Q: The target is a YlxR domain-containing protein from Acetobacteraceae: MVTGSRPTSDISDTDNGPVRGALGRRGSERRCIVTREQKPPEGMIRFVVSPDNRVVPDLAGKLPGRGMWLSASRDVLDSARTRQAFARAAKAQVIVPDGLADLVEAALVQRMLDAVSLARRAGQTVCGFQKCREWLTSGRVGVVIRSESASPDEFSRLVSGRRSLPVVTVPDRVLESAFSRDRAVYAVMAPGALAQRLIAEHERFSGVAGRPLPDPAGVSKEQAEL

The starting binder is a nanobody: QVQLVESVGGLVQPGDSLRLSCAASGPFFSGYVIAWFRQVPGKEREFVSHIRYNGRAEYADSVEGRFTISRDSAKRTVYLQMNTLAPEDTAAYYCAARDFLKYEGGPGGPYESWGQGTLVTVSS

Predicted complex (target, then binder):
């Protein structure tokens, strides 16, 4: 039996225009212009060159122009090699913003906030421990959303009996803004396209956010991943 | 817009430590990058450190290893622990805030809110 691996020579360093669908075709891979790794678009960030010769992120894949792809990783986005990689892929001198990872992270947080806000308007989310428990026990949940400041013990009680569901941990700003409540720390979202969008945006956010430094009060985020 | 109040600074000897605090009031504290800057009269304001919503910190080369920035979200306060102080650390220290979601003009974009400043003097 021949190997199931795909030939790497079929994967372009750039693309020729906006991608279709949420993050392009499922199952197709893109090669990172910095690391040369091949990943599905869900783990990648598309960039284009503006008319002012500036590199701009294209998180939805909708901007016109030649797309250049980078792994959704803080180390890659802020790598010393990144400026040269963009120039080579663009075949031109381009301006790469300082703090590219911070720019992309902020945009991904906004996209997660937008997804939660839209789901709220559509009646597809609830916030707060009791309402979330009601939806969890009735089987109406596609993704559980927790804020970074949420109590681990209280969260464990929230998801008791439903630990196989996808969980996304988001900056506190996401739920606070989406529900217009200071210290909104739990939400759940019904299964569907918005839940899938939130999960996909969160995957890219996780790589770009990197490992946060410990809160003075608390536990390393690395330990929470285990 | 967030409002910021620094703690009282002080007069210290070389080698001493001092902790500054920056108390923030206003909605959605969780969404702000809080930074410390310092300024010696007649010179440009100098970046010292910042801390993001998730605890990620950055430091100017001149203070890395000696200063530590930290954040207490429950108290809506950012701290600057300054160790091994030297006369060149003498300055007015300002805290500043920017909304991390308002990413206009690039990653180091302007800080939108500033404290009144507090004087730290390290005797020569």
């Amino acid at each position: 039996m021949v190997t199931g691996s795909r030939p790497t020579s079929d994967i372009s360093d750039t693309d020729n225009g906006p991608v279709r669908g949420a993050l392009g075709r499922r199952g197709s891979e893109r090669r990172c212009i910095v690391t040369r790794e091949q990943k599905p678009p869900e783990g990648m960030i598309r960039f284009v060159v503006s008319p002012d010769n500036r590199v701009v992120p294209d998180l939805a894949g909708k901007l016109p122009g030649r797309g250049m792809w980078l792994s959704a990783s803080r180390d890659v986005l802020d790598s010393a090699r990144t400026r040269q990689a963009f120039a080579r892929a663009a075949k031109a001198q381009v301006i790469v913003p300082d703090g590219l990872a911070d720019l992309v992270e902020a945009a991904l947080v906004q996209r997660m906030l937008d997804a939660v806000s839209l789901a709220r308007r559509a009646g597809q989310t609830v916030c707060g421990f009791q309402k979330c428990r009601e939806w969890l026990t009735s089987g109406r949940v596609g993704v559980v959303i927790r804020s970074e400041s949420a109590s681990p013990d209280e969260f464990s009680r929230l998801v008791s009996g439903r630990r196989s569901l996808p969980v996304v941990t988001v900056p506190d700003r996401v739920l606070e803004s989406a529900f217009s409540r200071d210290r909104a720390v739990y939400a759940v979202m019904a299964p569907g396209a918005l839940a899938q969008r939130l999960i996909a945006e969160h995957e890219r956010f996780s790589g770009v956010a990197g490992r946060p430094l410990p809160d003075p009060a608390g536990v390393s985020k690395e330990q929470a991943e285990l | 817009q967030v409002q910021l109040v620094e703690s009282v600074g002080g007069l210290v000897q070389p080698g001493d430590s001092l902790r500054l605090s920056c108390a923030a009031s206003g909605p959605f504290f969780s969404g702000y990058v809080i930074a410390w800057f310092r300024q010696v009269p007649g010179k440009e304001r100098e970046f010292v450190s910042h801390i993001r919503y998730n605890g990620r910190a950055e430091y100017a080369d001149s203070v890395e290893g000696r200063f530590t920035i930290s954040r207490d979200s429950a108290k809506r306060t950012v701290y600057l622990q300054m160790n091994t102080l030297a006369p060149e650390d003498t300055a007015a220290y300002y805290c500043a805030a920017r909304d991390f979601l308002k990413y206009e003009g690039g990653p180091g974009g302007p800080y939108e809110s500033w404290g009144q400043g507090t004087l730290v003097t390290v005797s020569s």

How does it sit?

A: All structures and binding effects here are computed, and none is measured. Numbering is sequential along each chain, not by an antibody scheme.

In the binder's CDR3, Phe100, Leu101 and Tyr103 cover a helical stretch of the target from Leu103 to Gln110, while Asp99 forms a salt bridge with target Arg173. CDR1 meets target Glu176, and CDR2 reaches target Arg74, Asp102, Glu105 and Pro171. Framework Arg76 pairs with target Asp182.

Q: Binder Ser30 hydrogen-bonds to target Glu176, and Tyr53 to target Glu105 while resting on Pro171. What does S30Y+Y53R do?

A: It is predicted to bind much more weakly, with no reliable pose. Crowding at position 30 or loss of the ring at 53 could be responsible.

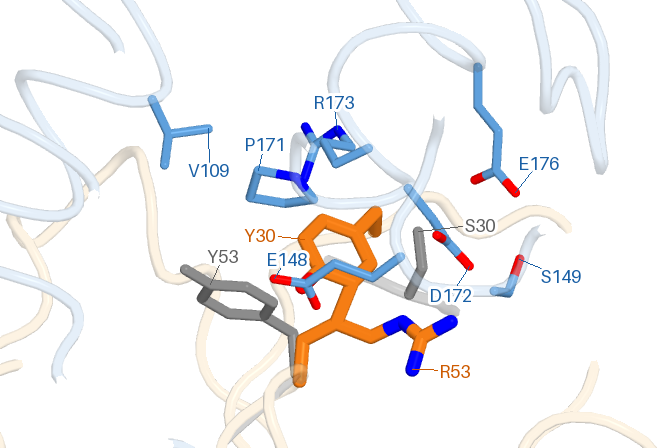
S30Y+Y53R on the earlier pose, with old side chains gray, new ones orange and target residues, including Pro171 and Glu176, blue. These views use one predicted model apiece and draw its polar contacts as dashes; some don't hold up in repeat predictions, and the text doesn't count them.

Q: S30Q+G31P replaces that serine along with Gly31, which grazes target Arg173. How does it fare?

A: Computed binding drops sharply, and the nanobody's placement is uncertain. Glutamine may be too long for serine's hydrogen bond, or proline may distort the loop.

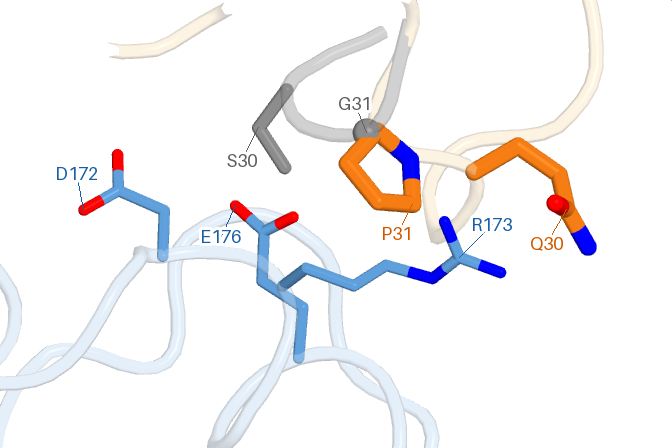
S30Q+G31P on the earlier pose, with target Asp172, Arg173 and Glu176.

Q: What about F28H+R56Y? Binder Phe28 rests on target Glu176, and Arg56 lies against the similarly charged target Arg74.

A: The variant scores far below the baseline. It removes a like-charge pairing, but there is no dependable structure to show which change is costly.

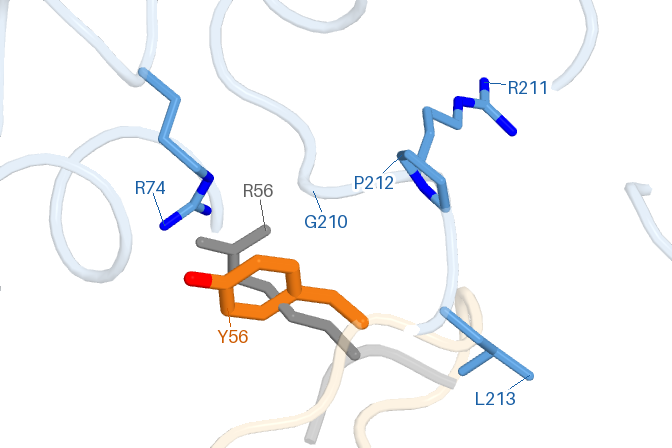
R56Y with target Arg74, Arg211 and Pro212.

Q: D99E+P107T lengthens the acid paired with target Arg173 and replaces a proline with no stable target contact. What happens?

A: A large predicted loss follows, with no clear binding mode. The longer acid may fit poorly, or proline may help shape CDR3.

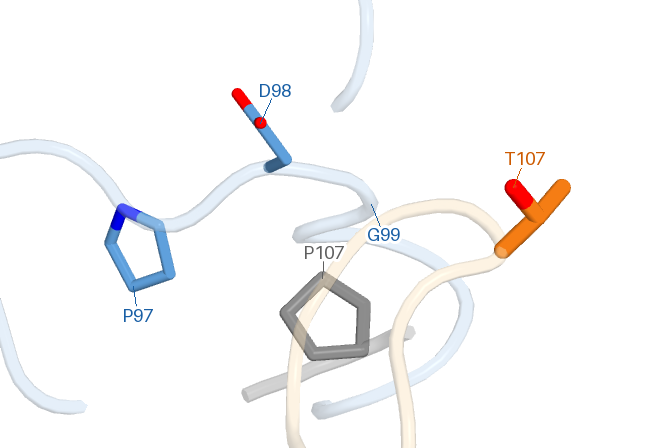
P107T on the earlier pose, with target Pro97, Asp98 and Gly99.

Q: Binder Leu101 touches target Ala106, Val109, Gln110 and Arg173, and binder Tyr103 touches target Leu103. What of L101W+Y103M?

A: It is a much poorer predicted binder and cannot be placed with confidence. Tryptophan may be too bulky for leucine's site, though methionine could also contribute.

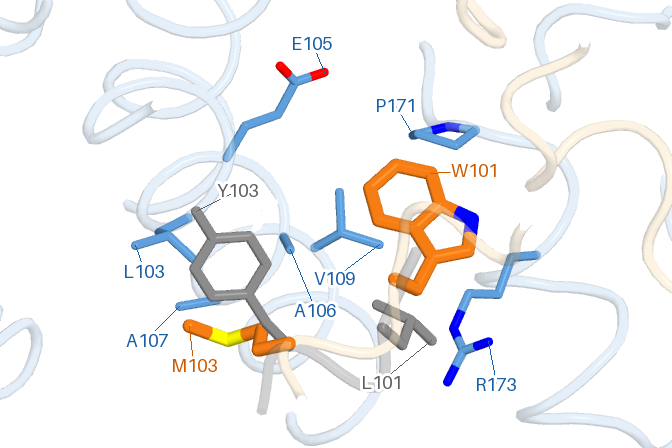
L101W+Y103M with target Leu103, Ala106, Val109 and Arg173.

Q: And S30N+R56L, changing the binder's partners for target Glu176 and Arg74?

A: Computed binding goes down. Asn30 hydrogen-bonds to target Asp172 instead, Leu56 has no lasting contact, and binder Tyr53 picks up target Glu148. The new contacts apparently do not repay those lost.

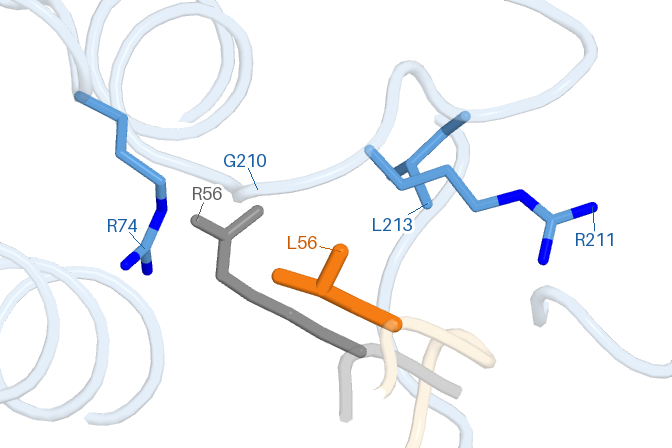
R56L with target Arg74, Arg211 and Leu213.

Q: F28S+R56L makes the same arginine change and removes the ring lying on target Glu176. How does that compare?

A: It scores far below the baseline, without a trustworthy pose. Both variants replacing Phe28 lose heavily, suggesting that its packing matters, but both also replace Arg56.

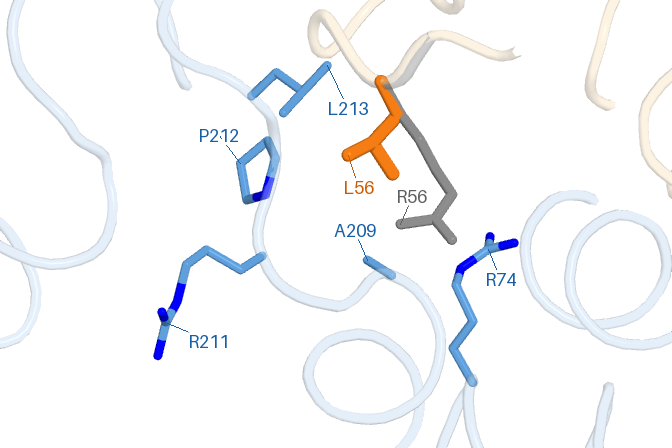
R56L on the earlier pose, with target Arg74, Ala209 and Arg211.

Q: Y103I+E104Q trims the side chain on target Leu103 and neutralizes a glutamate with no regular partner. What is the result?

A: The variant is predicted to bind more tightly and becomes the baseline. Both new residues only brush target Leu103, while binder Phe100 gains packing against target Glu105. Shedding a negative charge near this acidic helix may help, as may the smaller side chain.

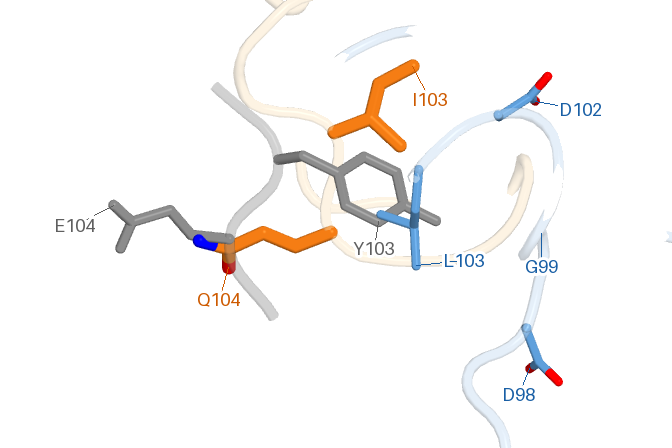
Y103I+E104Q with target Asp98, Asp102 and Leu103.

Q: Binder Arg52 now forms salt bridges with target Asp102 and Glu105, close to Arg74, and binder Glu58 has no consistent contact. What does R52F+E58Q give?

A: It gives a predicted gain, and both changes are carried forward. Phe52 lies against target Asp102, and binder Arg56 gains a salt bridge to that aspartate. One arginine may serve these acids with less repulsion from target Arg74, though neutralizing position 58 could matter too.

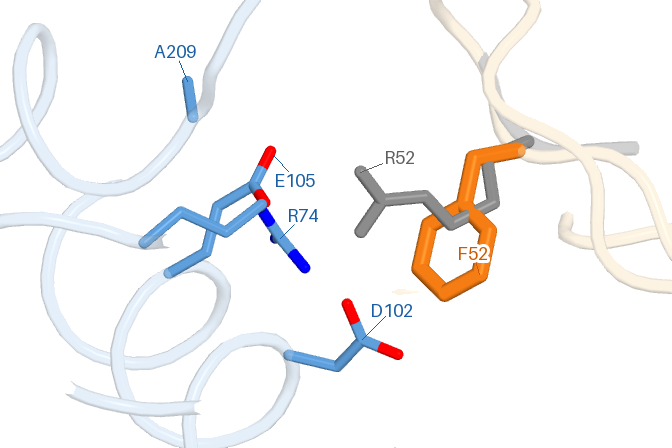
R52F with target Arg74, Asp102 and Glu105.

Q: What about D99E+G105F? Asp99 pairs with target Arg173, and Gly105 skims target Asp98 and Leu103.

A: Computed binding falls steeply. Glu99 keeps the salt bridge, Phe105 meets target Pro97 and Leu103, and binder Ile103 reaches target Asp102. However, binder Phe100 loses target Val109, so the added contacts may come at the expense of central packing.

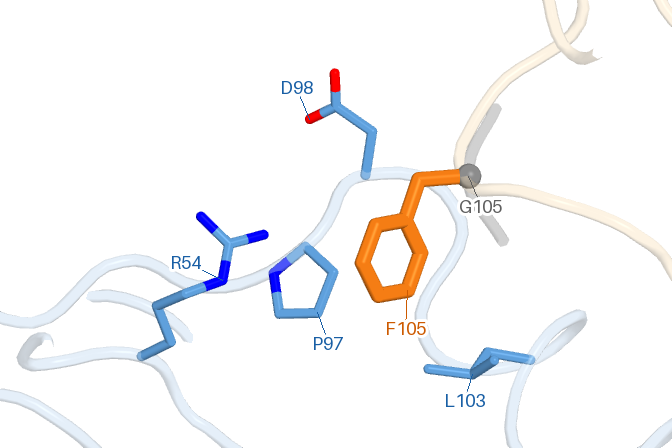
G105F with target Pro97, Asp98 and Leu103.

Q: D99E+G106S combines the same acid change with one at a glycine lightly touching target Asp98. Where does it land?

A: It scores below the baseline. The salt bridge persists, Ser106 has no firm contact, and binder Ile103 adds target Asp102 and Ala106. These contacts do not explain the loss, but every variant containing Glu99 has fared worse.

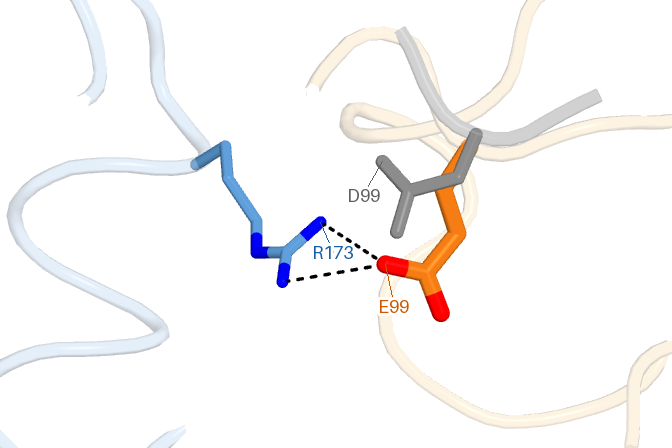
D99E with target Arg173.

Q: Binder Ser30 still bonds to target Glu176, while Arg56 engages target Asp102, Glu105 and the Ala209 backbone. What does S30R+R56M do?

A: It is predicted to bind far more weakly, and no convincing pose emerges. Methionine cannot form arginine's salt bridges, and a long side chain may not suit position 30, even with a complementary charge.

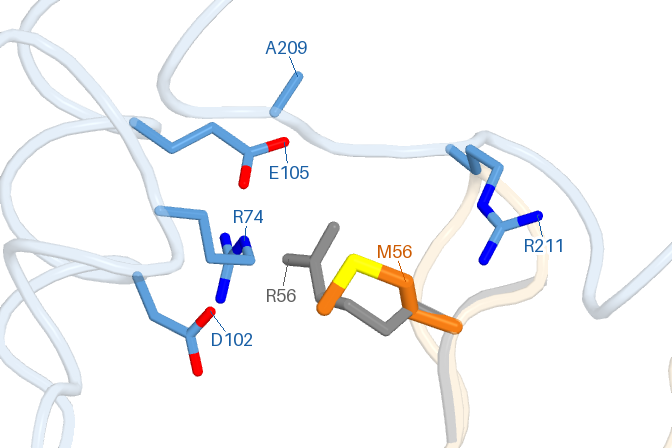
R56M on the earlier pose, with target Arg74, Asp102, Glu105 and Ala209.

Q: What happens with G105F+G106S, replacing both glycines that brush target Asp98?

A: This is a better predicted binder and the new baseline. Neither new residue holds a target contact, but the pose shifts: binder Ile103 packs against target Asp102 and Ala106, and binder Gln104 against that alanine too. Replacing flexible glycines may favor a loop shape that fits the helix. Each change previously lost alongside D99E, which casts further suspicion on Glu99.

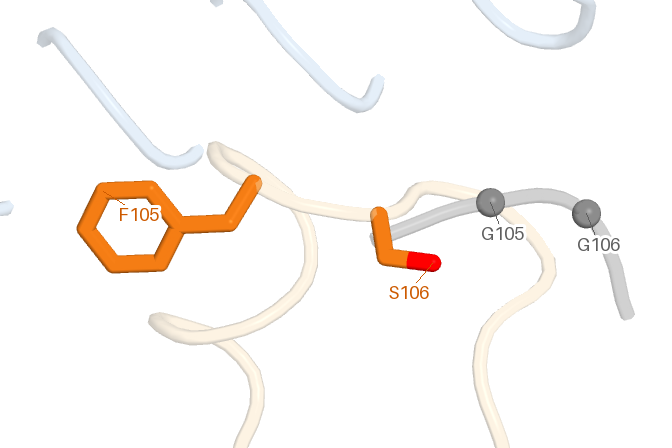
G105F+G106S, with the old binder laid onto the new pose and no target residue near enough to draw.

Q: Binder Phe100 now covers target Glu105, Ala106 and Val109, and binder Pro107 rests on target Leu103. How does F100Y+P107G fare?

A: It brings a large predicted loss. Tyr100 keeps target Ala106 and Val109 but loses Glu105, and Gly107 has no stable contact. The added hydroxyl may be hard to accommodate, or glycine may cost both packing and rigidity.

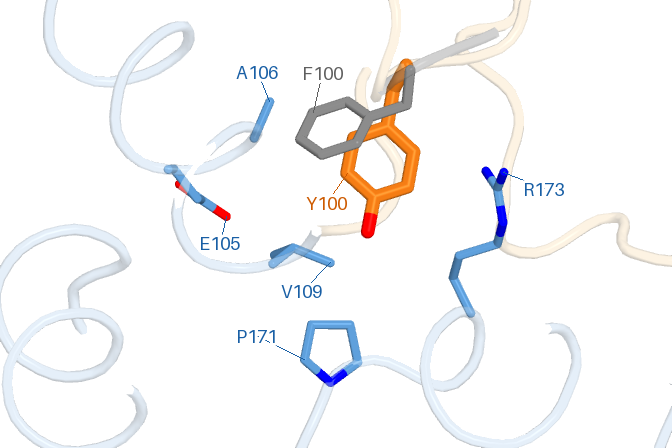
F100Y with target Glu105, Ala106 and Val109.

Q: And R56L+I103F? Arg56 pairs with target Asp102 and Glu105, and Ile103 sits on target Asp102 and Ala106.

A: Computed binding goes far down, leaving the pose unresolved. Lost salt bridges are a plausible cause, and a ring at binder position 103 might also crowd the helix.

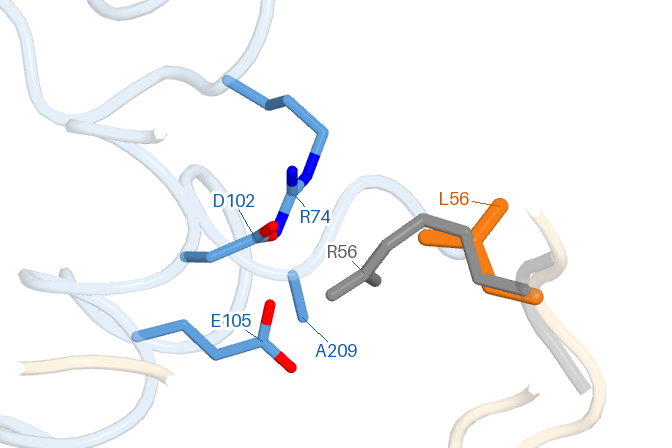
R56L on the earlier pose, with target Arg74, Asp102 and Glu105.

Q: Binder Gly31 hydrogen-bonds through its backbone to target Arg173, while Gly55 has no regular partner. What does G31N+G55H do?

A: Predicted binding is about unchanged, so the baseline stays. Asn31 keeps the backbone bond and adds hydrogen bonding and packing with target Arg173, and His55 bonds to target Asp215. The pose shifts, bringing binder Pro27 onto target Asp182 and binder Phe28 onto target Arg181 and Asp182. The cost of stripping water from polar groups may offset these additions.

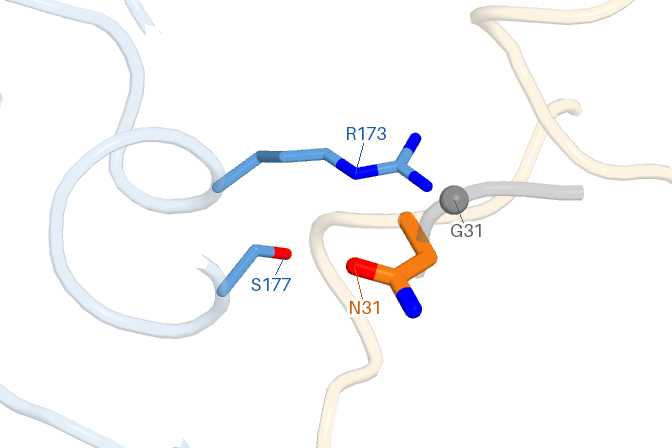
G31N with target Arg173 and Ser177.

Q: Which design is best overall?

A: The one carrying R52F+E58Q+Y103I+E104Q+G105F+G106S. It is predicted to bind much more tightly than the start, with a confidently modelled interface.

Its sequence is: QVQLVESVGGLVQPGDSLRLSCAASGPFFSGYVIAWFRQVPGKEREFVSHIFYNGRAQYADSVEGRFTISRDSAKRTVYLQMNTLAPEDTAAYYCAARDFLKIQFSPGGPYESWGQGTLVTVSS

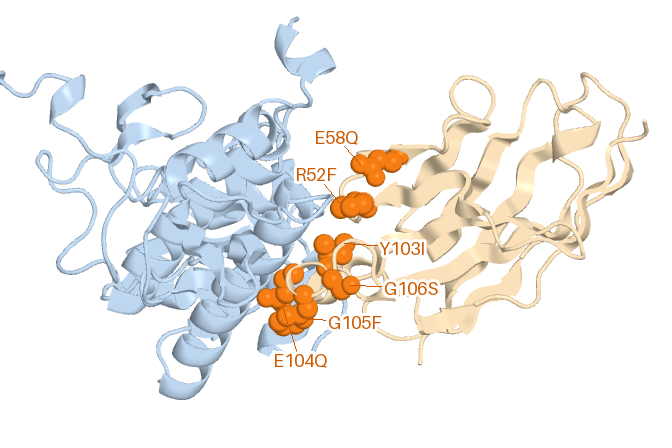
The final complex, with the target pale blue, the binder pale orange and side chains that differ from the start as orange spheres.

Q: What does this target want from a binder?

A: The predictions favor hydrophobic CDR3 side chains along the target helix from Asp102 to Gln110. The binder supplies Phe100, Leu101, Ile103 and Pro107, while its neutral Gln104 hydrogen-bonds to target Gln110. Binder Phe105 and Ser106 together seem to help through loop shape.

Around that core, they favor matched polar partners: Asp99 and the Gly31 backbone for target Arg173, Arg56 for target Asp102 and Glu105, Tyr53 for target Glu105, and a small Ser30 for target Glu176. The binder's Phe28 and Phe52 add aromatic packing, the latter introduced with a neutral Gln58.

They disfavor variants that lengthen Asp99, enlarge Ser30, replace Arg56 or Pro107, or add bulk at binder positions 100 and 101. Because the changes come in pairs, each of these preferences is an inference, and extra contacts alone do not ensure a predicted gain.